# Side-chain changes in a minibinder designed against beta-phosphoglucomutase

The starting design was a 93-residue minibinder that could not be placed with confidence on its target, beta-phosphoglucomutase. All structures and binding outcomes described here were computed, and none was tested by experiment.

Target sequence: MIKGLLFDLDGVIVDTAKYHYYAWKQIADELSIEFTLQDNERLKGVSRARSFQIILELGGRTMSEAEQEEYCEKKNQIYLDYINKMTEDEILPGVKPFLTDAKNKGYRIALGSASQNAQSILTLTNLKDYFDVIVDGKTVSAAKPNPEVFIKGANELGLKNEECIVFEDSVSGIEAAHHANMLAVGIGAEKDLPMADMHLDGFCLVTIEKIIGELK

Starting binder: MIKVGLFVEEIAGEKFYYVAIEVNGKVLAAEVSKKKAKELLEKAKKGELKIEDFLGLKFIDLSKVSFLQVLKEGKIKLKPLNEDEKEIKELLK

Here is the predicted structure of the unmutated complex.
Amino acid sequence: MIKGLLFDLDGVIVDTAKYHYYAWKQIADELSIEFTLQDNERLKGVSRARSFQIILELGGRTMSEAEQEEYCEKKNQIYLDYINKMTEDEILPGVKPFLTDAKNKGYRIALGSASQNAQSILTLTNLKDYFDVIVDGKTVSAAKPNPEVFIKGANELGLKNEECIVFEDSVSGIEAAHHANMLAVGIGAEKDLPMADMHLDGFCLVTIEKIIGELK
Amino acid sequence: MIKVGLFVEEIAGEKFYYVAIEVNGKVLAAEVSKKKAKELLEKAKKGELKIEDFLGLKFIDLSKVSFLQVLKEGKIKLKPLNEDEKEIKELLK
């Protein structure tokens, strides 16, 4: 019997991927390096330092390690400036009604994110009160696909792992859910998330009963 | 032809506003603010509502989640884009 809902943050609750692109685009513009949305696809799952190295490669540029660190810090500050301006407009469609319905029906709700900024994002988007538990990058020691983030979420909710389902938009996140013995709803296309137990494009007009029914 | 519906769902005393469109046999839905819903109605009243007014909305394909049940429950009514907007205004009250 499902009693707990565990959510990833980025790409599930809020659309924050665009801010990484905007920050790198600003850095690239300062260096007169052409950087497109297609180029940005190479940065998925890549560290900040490696992301900047990819950008330098696009422009045929080289820099000392110290200069690279300075630009990476500048990128991070630009990203944080975007995050600090977030409002409810950054909530993905259908998320608020879905969370409202789930809480009204007595489901326990946790966030399971690697983000150091999860608390700030939930505060700025007025979503914090929807979550009974917030597990973020400040409280976990291992990254997905390690199940730590979701196991900790279930434990803090007072639930067994098998009483929880996970909502995720990444391969590593779905694997983390499975390593925790939890079913995972993939937010995205089956071709991109083939290991998920079912798929949604998002939460508009979706009820938890329909999800549980399809998972059976 | 593009069919469009504007509707409201009330959950635990809160109102949530949606636009749904049918394109190429698919039904897509997006949550919109109350303000955006009113803007769409104003444009429809003036005969100015166009497909471009829906660009930038984050649509979700409802066909993947048994959309027929939502239609059977009567939560969504789809109308041709240029139909009378009075019925939609009543839903937004």

Each round mutated the best binder so far, called the baseline, and was compared with it.

## Round 1: S63N/S66D

S63N/S66D came out about level with the start in the prediction and was not kept. D66, in the binder's second helix, formed a salt bridge with target K210, while N63 found no lasting partner. The charge pair apparently was not enough in this setting.

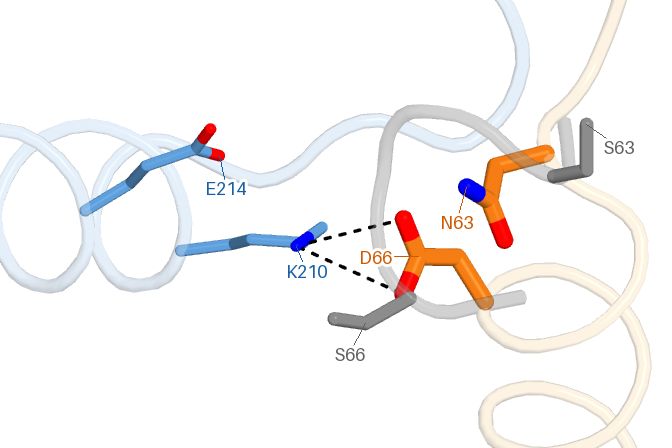
S63N/S66D near target K210 and E214, with old side chains in gray, new ones in orange and target residues in blue. In every panel, a dashed line is a polar contact in that particular model; the text goes by what most predictions agree on, which may be fewer bonds.

## Round 2: A12L/L62F

A12L/L62F came out behind in the prediction and was dropped. Both mutations enlarged hydrophobic loop residues, but the binder still had no reliable placement, so contacts could not explain the result.

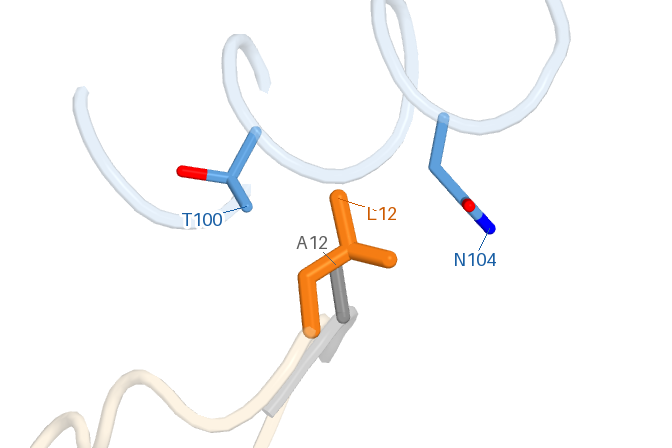
A12L shown with target T100 and N104.

## Round 3: F16W/E31D

The prediction put F16W/E31D behind the start, which remained the baseline. An aromatic ring grew in the binder's second strand and an acidic side chain shortened in its third. With the binding mode unresolved, neither could be blamed.

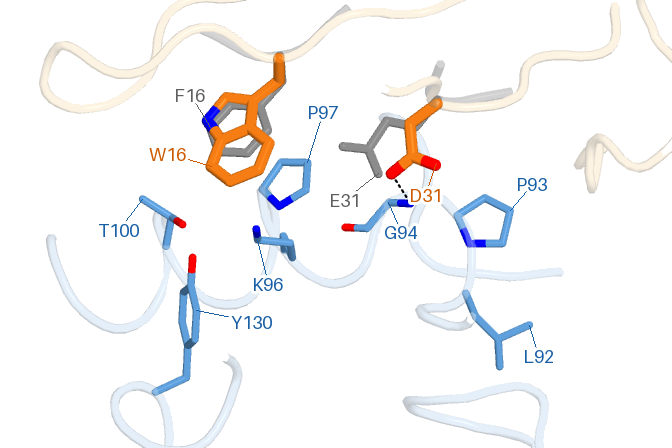
F16W/E31D beside target P93, G94, K96, P97 and T100.

## Round 4: E14K/E31Y

E14K/E31Y fell behind in the prediction and was discarded. Two strand glutamates gave way to a basic and an aromatic residue, making the binder's charge more positive. Its position on the target stayed uncertain, as did the cause of the decline.

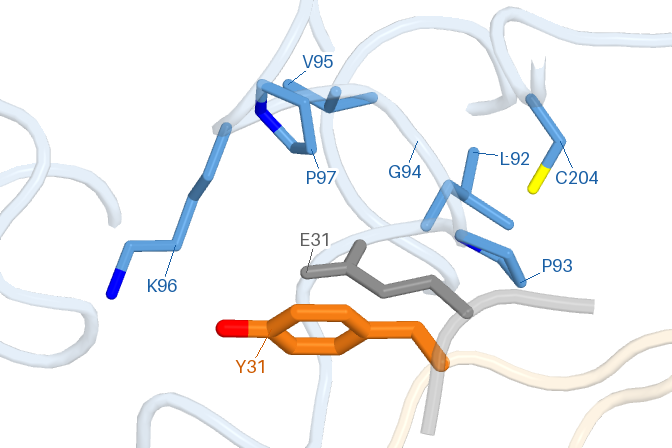
E31Y with target residues L92 to P97 and C204.

## Round 5: L62I/S66D

L62I/S66D came out far ahead in the prediction and became the baseline. The binder now had a defined position, with loop residue I62 grazing target C204 and L205, and D66 just reaching target K210. Since S66D had brought no gain alongside S63N, the beta-branched isoleucine probably mattered, perhaps by shaping the loop. Such light contacts did not explain the size of the gain.

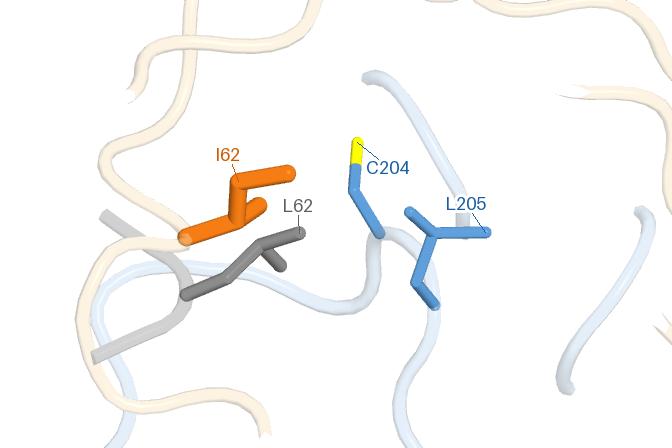
L62I next to target C204 and L205.

## Round 6: I60R/D61A/V70K

I60R/D61A/V70K moved ahead of the baseline in the prediction and was carried forward. Binder D61 had lain against target D201, acid beside acid. A61 removed that likely repulsion and made a backbone hydrogen bond with the same residue. R60 also met target D201 but gave up the contacts of I60 with target P93, G202 and C204.

In the second helix, K70 rested against target L205, which valine had only brushed. Binder I62 settled onto target C204 and D66 paired with target K210, while Y18 left target L205 and K75 lost both a salt bridge to target D101 and a like-charge approach to target K105. No single mutation could be credited.

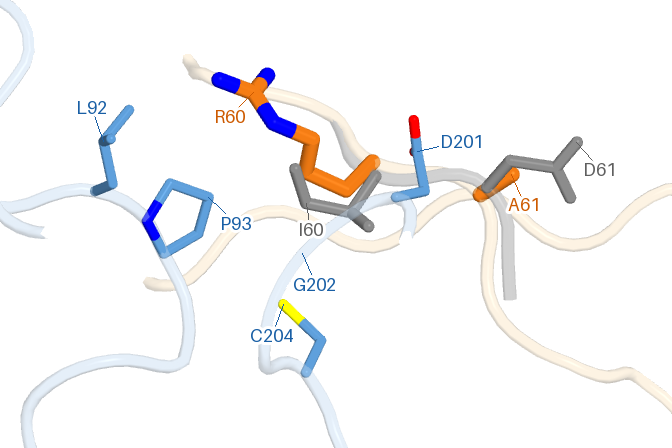
I60R/D61A among target P93, D201, G202 and C204.

## Round 7: E9M/I62S

With E9M/I62S, the design came out far behind in the prediction, and the baseline stood. Binder E9 had only skimmed target P97 and L205, whereas I62 had sat against target C204. The variant could no longer be placed reliably, plausibly because a small polar serine could not supply that hydrophobic contact, although M9 may have contributed.

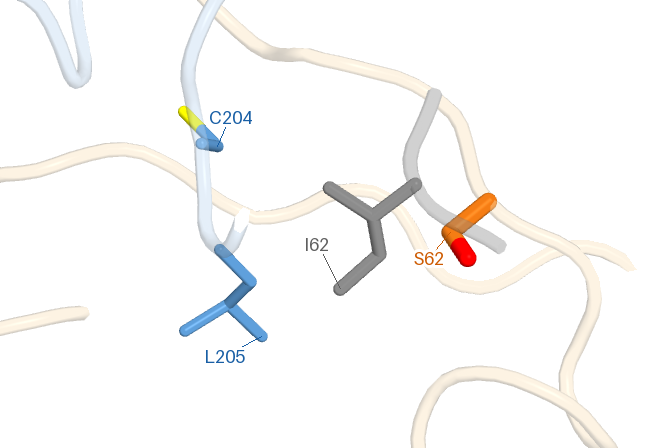
I62S overlaid on the earlier design's pose, with target C204 and L205.

## Round 8: A12M/I76Y

A12M/I76Y trailed the baseline in the prediction and was set aside. M12 touched target N104 as alanine had, but Y76 lost the hold of I76 on target L205. The bulkier, more polar ring may have fitted poorly there. Contacts gained by binder Y18, R60 and I62 did not make up the difference.

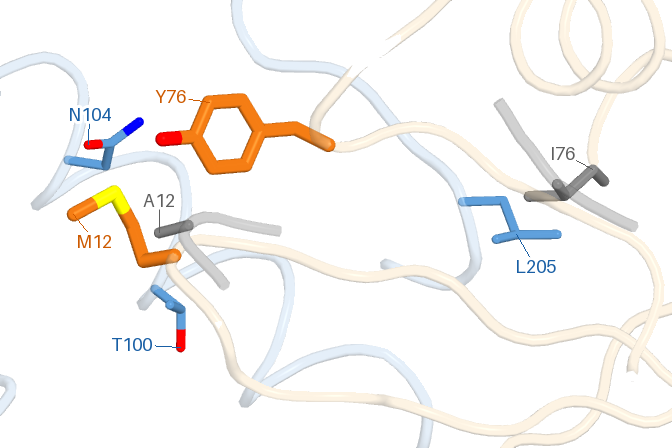
A12M/I76Y with target T100, N104 and L205.

## Round 9: E14D/D66K/I76L

The prediction placed E14D/D66K/I76L far behind, so it was not retained. K66 still lay against target K210, but a salt bridge had become a meeting of positive charges, the likeliest cause. D14 stayed at the margin near target T100, and L76 preserved contact with target L205, although binder F7 lost its own.

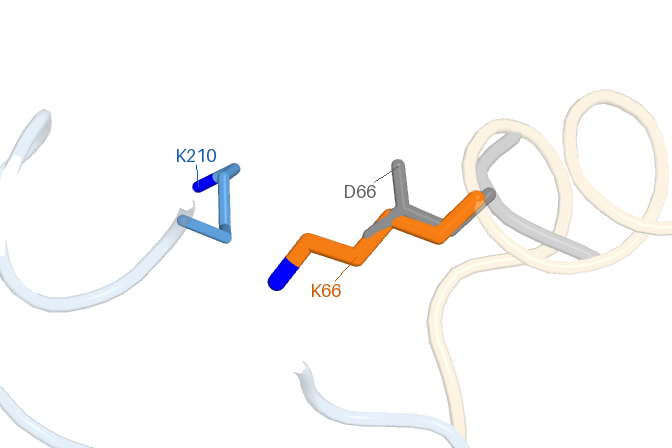
D66K beside target K210.

## Round 10: K58V/R60A

K58V/R60A came out far behind in the prediction and was rejected. Binder K58 had formed a salt bridge with target D15 and a hydrogen bond to the backbone of target D89, whereas valine kept only nonpolar contact with target P93. A60 no longer reached target D201, and the backbone bond from binder A61 to that residue disappeared. Together, the shorter side chains probably loosened this loop.

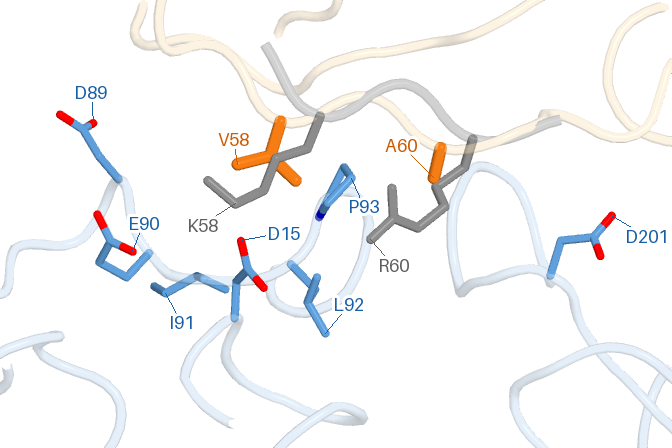
K58V/R60A with target D15, D89, E90, P93 and D201.

## Round 11: A61I/I76L

A61I/I76L came out ahead in the prediction, and both mutations entered the baseline. I61 kept the backbone hydrogen bond to target D201 and added packing against it, while L76 took over the contact with target L205. Binder R60 extended onto target G202 and C204, Y18 replaced F7 against target L205, and K58 lost some contact with target D15. Fuller packing along the target's D201 to L205 loop may explain the gain.

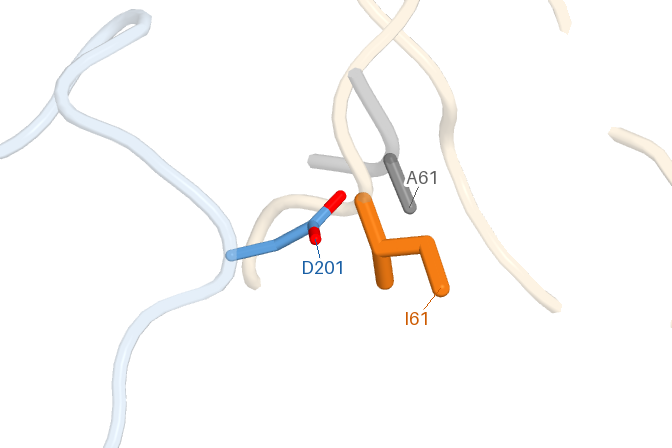
A61I next to target D201.

## Round 12: R60I/I61D/K89E

R60I/I61D/K89E landed far behind in the prediction and was dropped. I60 still met target D201 and C204, but D61 lost the packing and backbone bond of I61, perhaps repelled by target D201. Binder position 89 had no stable contact before or after. New hydrogen bonds from binder D66 to target T207 did not offset the loss.

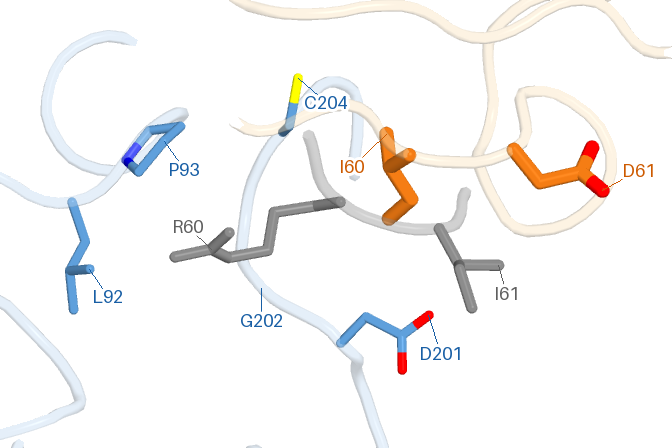
R60I/I61D near target P93, D201, G202 and C204.

## Round 13: A37M/R60V

In the prediction, A37M/R60V pulled ahead and became the baseline. V60 covered target D201, G202 and C204 as arginine had, relinquishing target P93, and binder A29 gained contact with target C204. A compact side chain may have let the surfaces sit closer. Position 37, in the binder's first helix, made no persistent contact in either form, though an indirect effect remained possible.

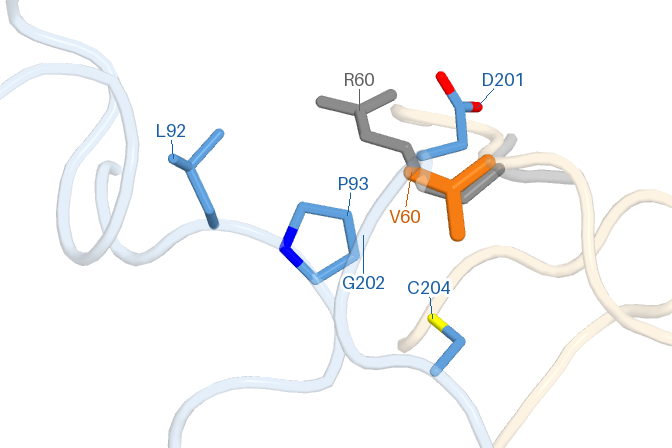
R60V among target P93, D201, G202 and C204.

## Round 14: V60A/D66E

V60A/D66E fell far behind in the prediction, leaving the baseline unchanged. A60 retained only target D201, and binder A29 parted from target C204. E66 touched target K210 without forming the salt bridge, suggesting that length mattered as well as charge. Either mutation could have driven the decline.

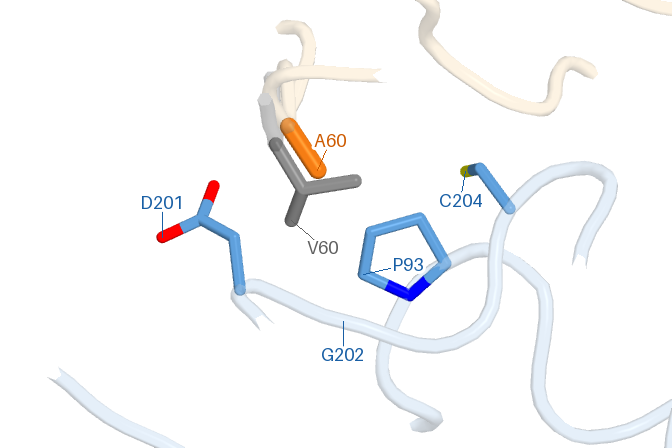
V60A with target P93, D201, G202 and C204.

## Round 15: E31V/F59H/F67Y

E31V/F59H/F67Y came out far behind in the prediction and was not adopted. Binder E31 had lain across target P93 and P97 and hydrogen-bonded to the backbone of target G94. Valine, short and nonpolar, only grazed this patch, making it the most plausible cause. H59 remained peripheral and Y67 kept the contact with target L205, while binder Y18 lost target C204.

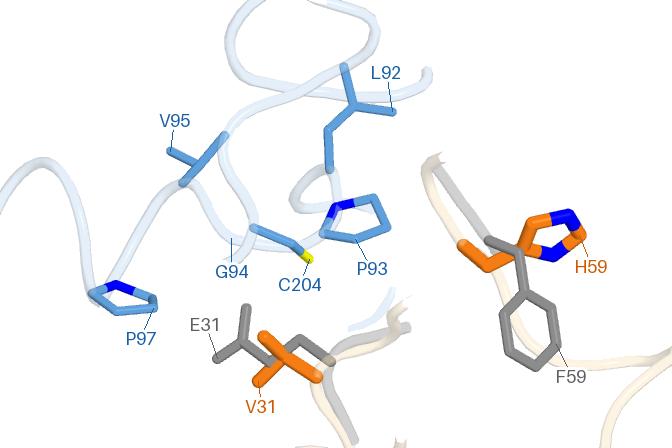
E31V/F59H beside target P93, G94, P97 and C204.

## Round 16: E14D/F16W

E14D/F16W ran about even with the baseline in the prediction and was not kept. W16 covered target K96, P97 and T100 just as phenylalanine had. D14 lost a marginal contact with target T100, and binder A29 left target C204, with little net effect.

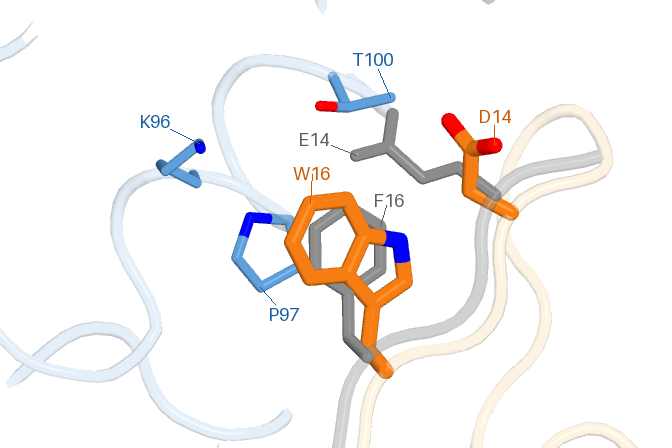
E14D/F16W with target K96, P97 and T100.

## The resulting design

The best design came from round 13. It carried A37M/R60V from that round, along with the earlier I61, I62, D66, K70 and L76, and came out far ahead of the start in the prediction, with a confidently modelled interface.

Final binder: MIKVGLFVEEIAGEKFYYVAIEVNGKVLAAEVSKKKMKELLEKAKKGELKIEDFLGLKFVIISKVDFLQKLKEGKLKLKPLNEDEKEIKELLK

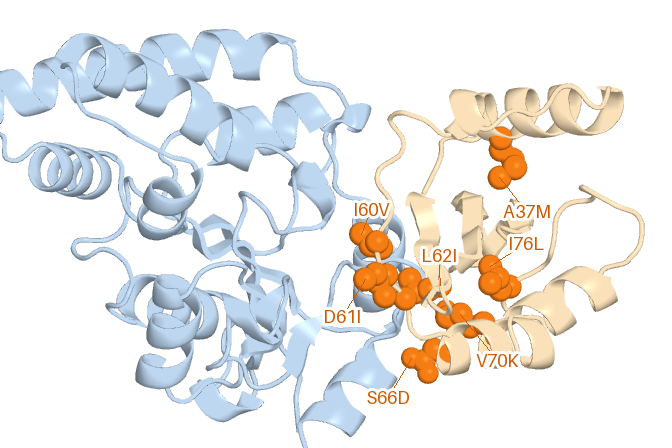
The final complex, with the target in pale blue, the binder in pale orange and side chains that differ from the start as orange spheres.

## What this target wants from a binder

The predictions favored branched hydrophobic residues, binder V60, I61 and I62, along the target's D201 to L205 loop, with a backbone hydrogen bond from I61 to target D201. Binder Y18, F67, K70 and L76 surrounded target L205. Binder I11 and an aromatic residue at position 16 covered the target helix around P97 and T100.

The favored polar contacts joined binder E31 to the backbone of target G94, K58 to target D15 and E90, and D66 to target K210.

The changes to avoid in the binder appeared to be aspartate at 61, alanine at 60, serine or phenylalanine at 62, tyrosine at 76, larger residues at 12, and replacement of E31, K58 or D66. Every round combined mutations, so these single-position preferences remain inferences from the predictions.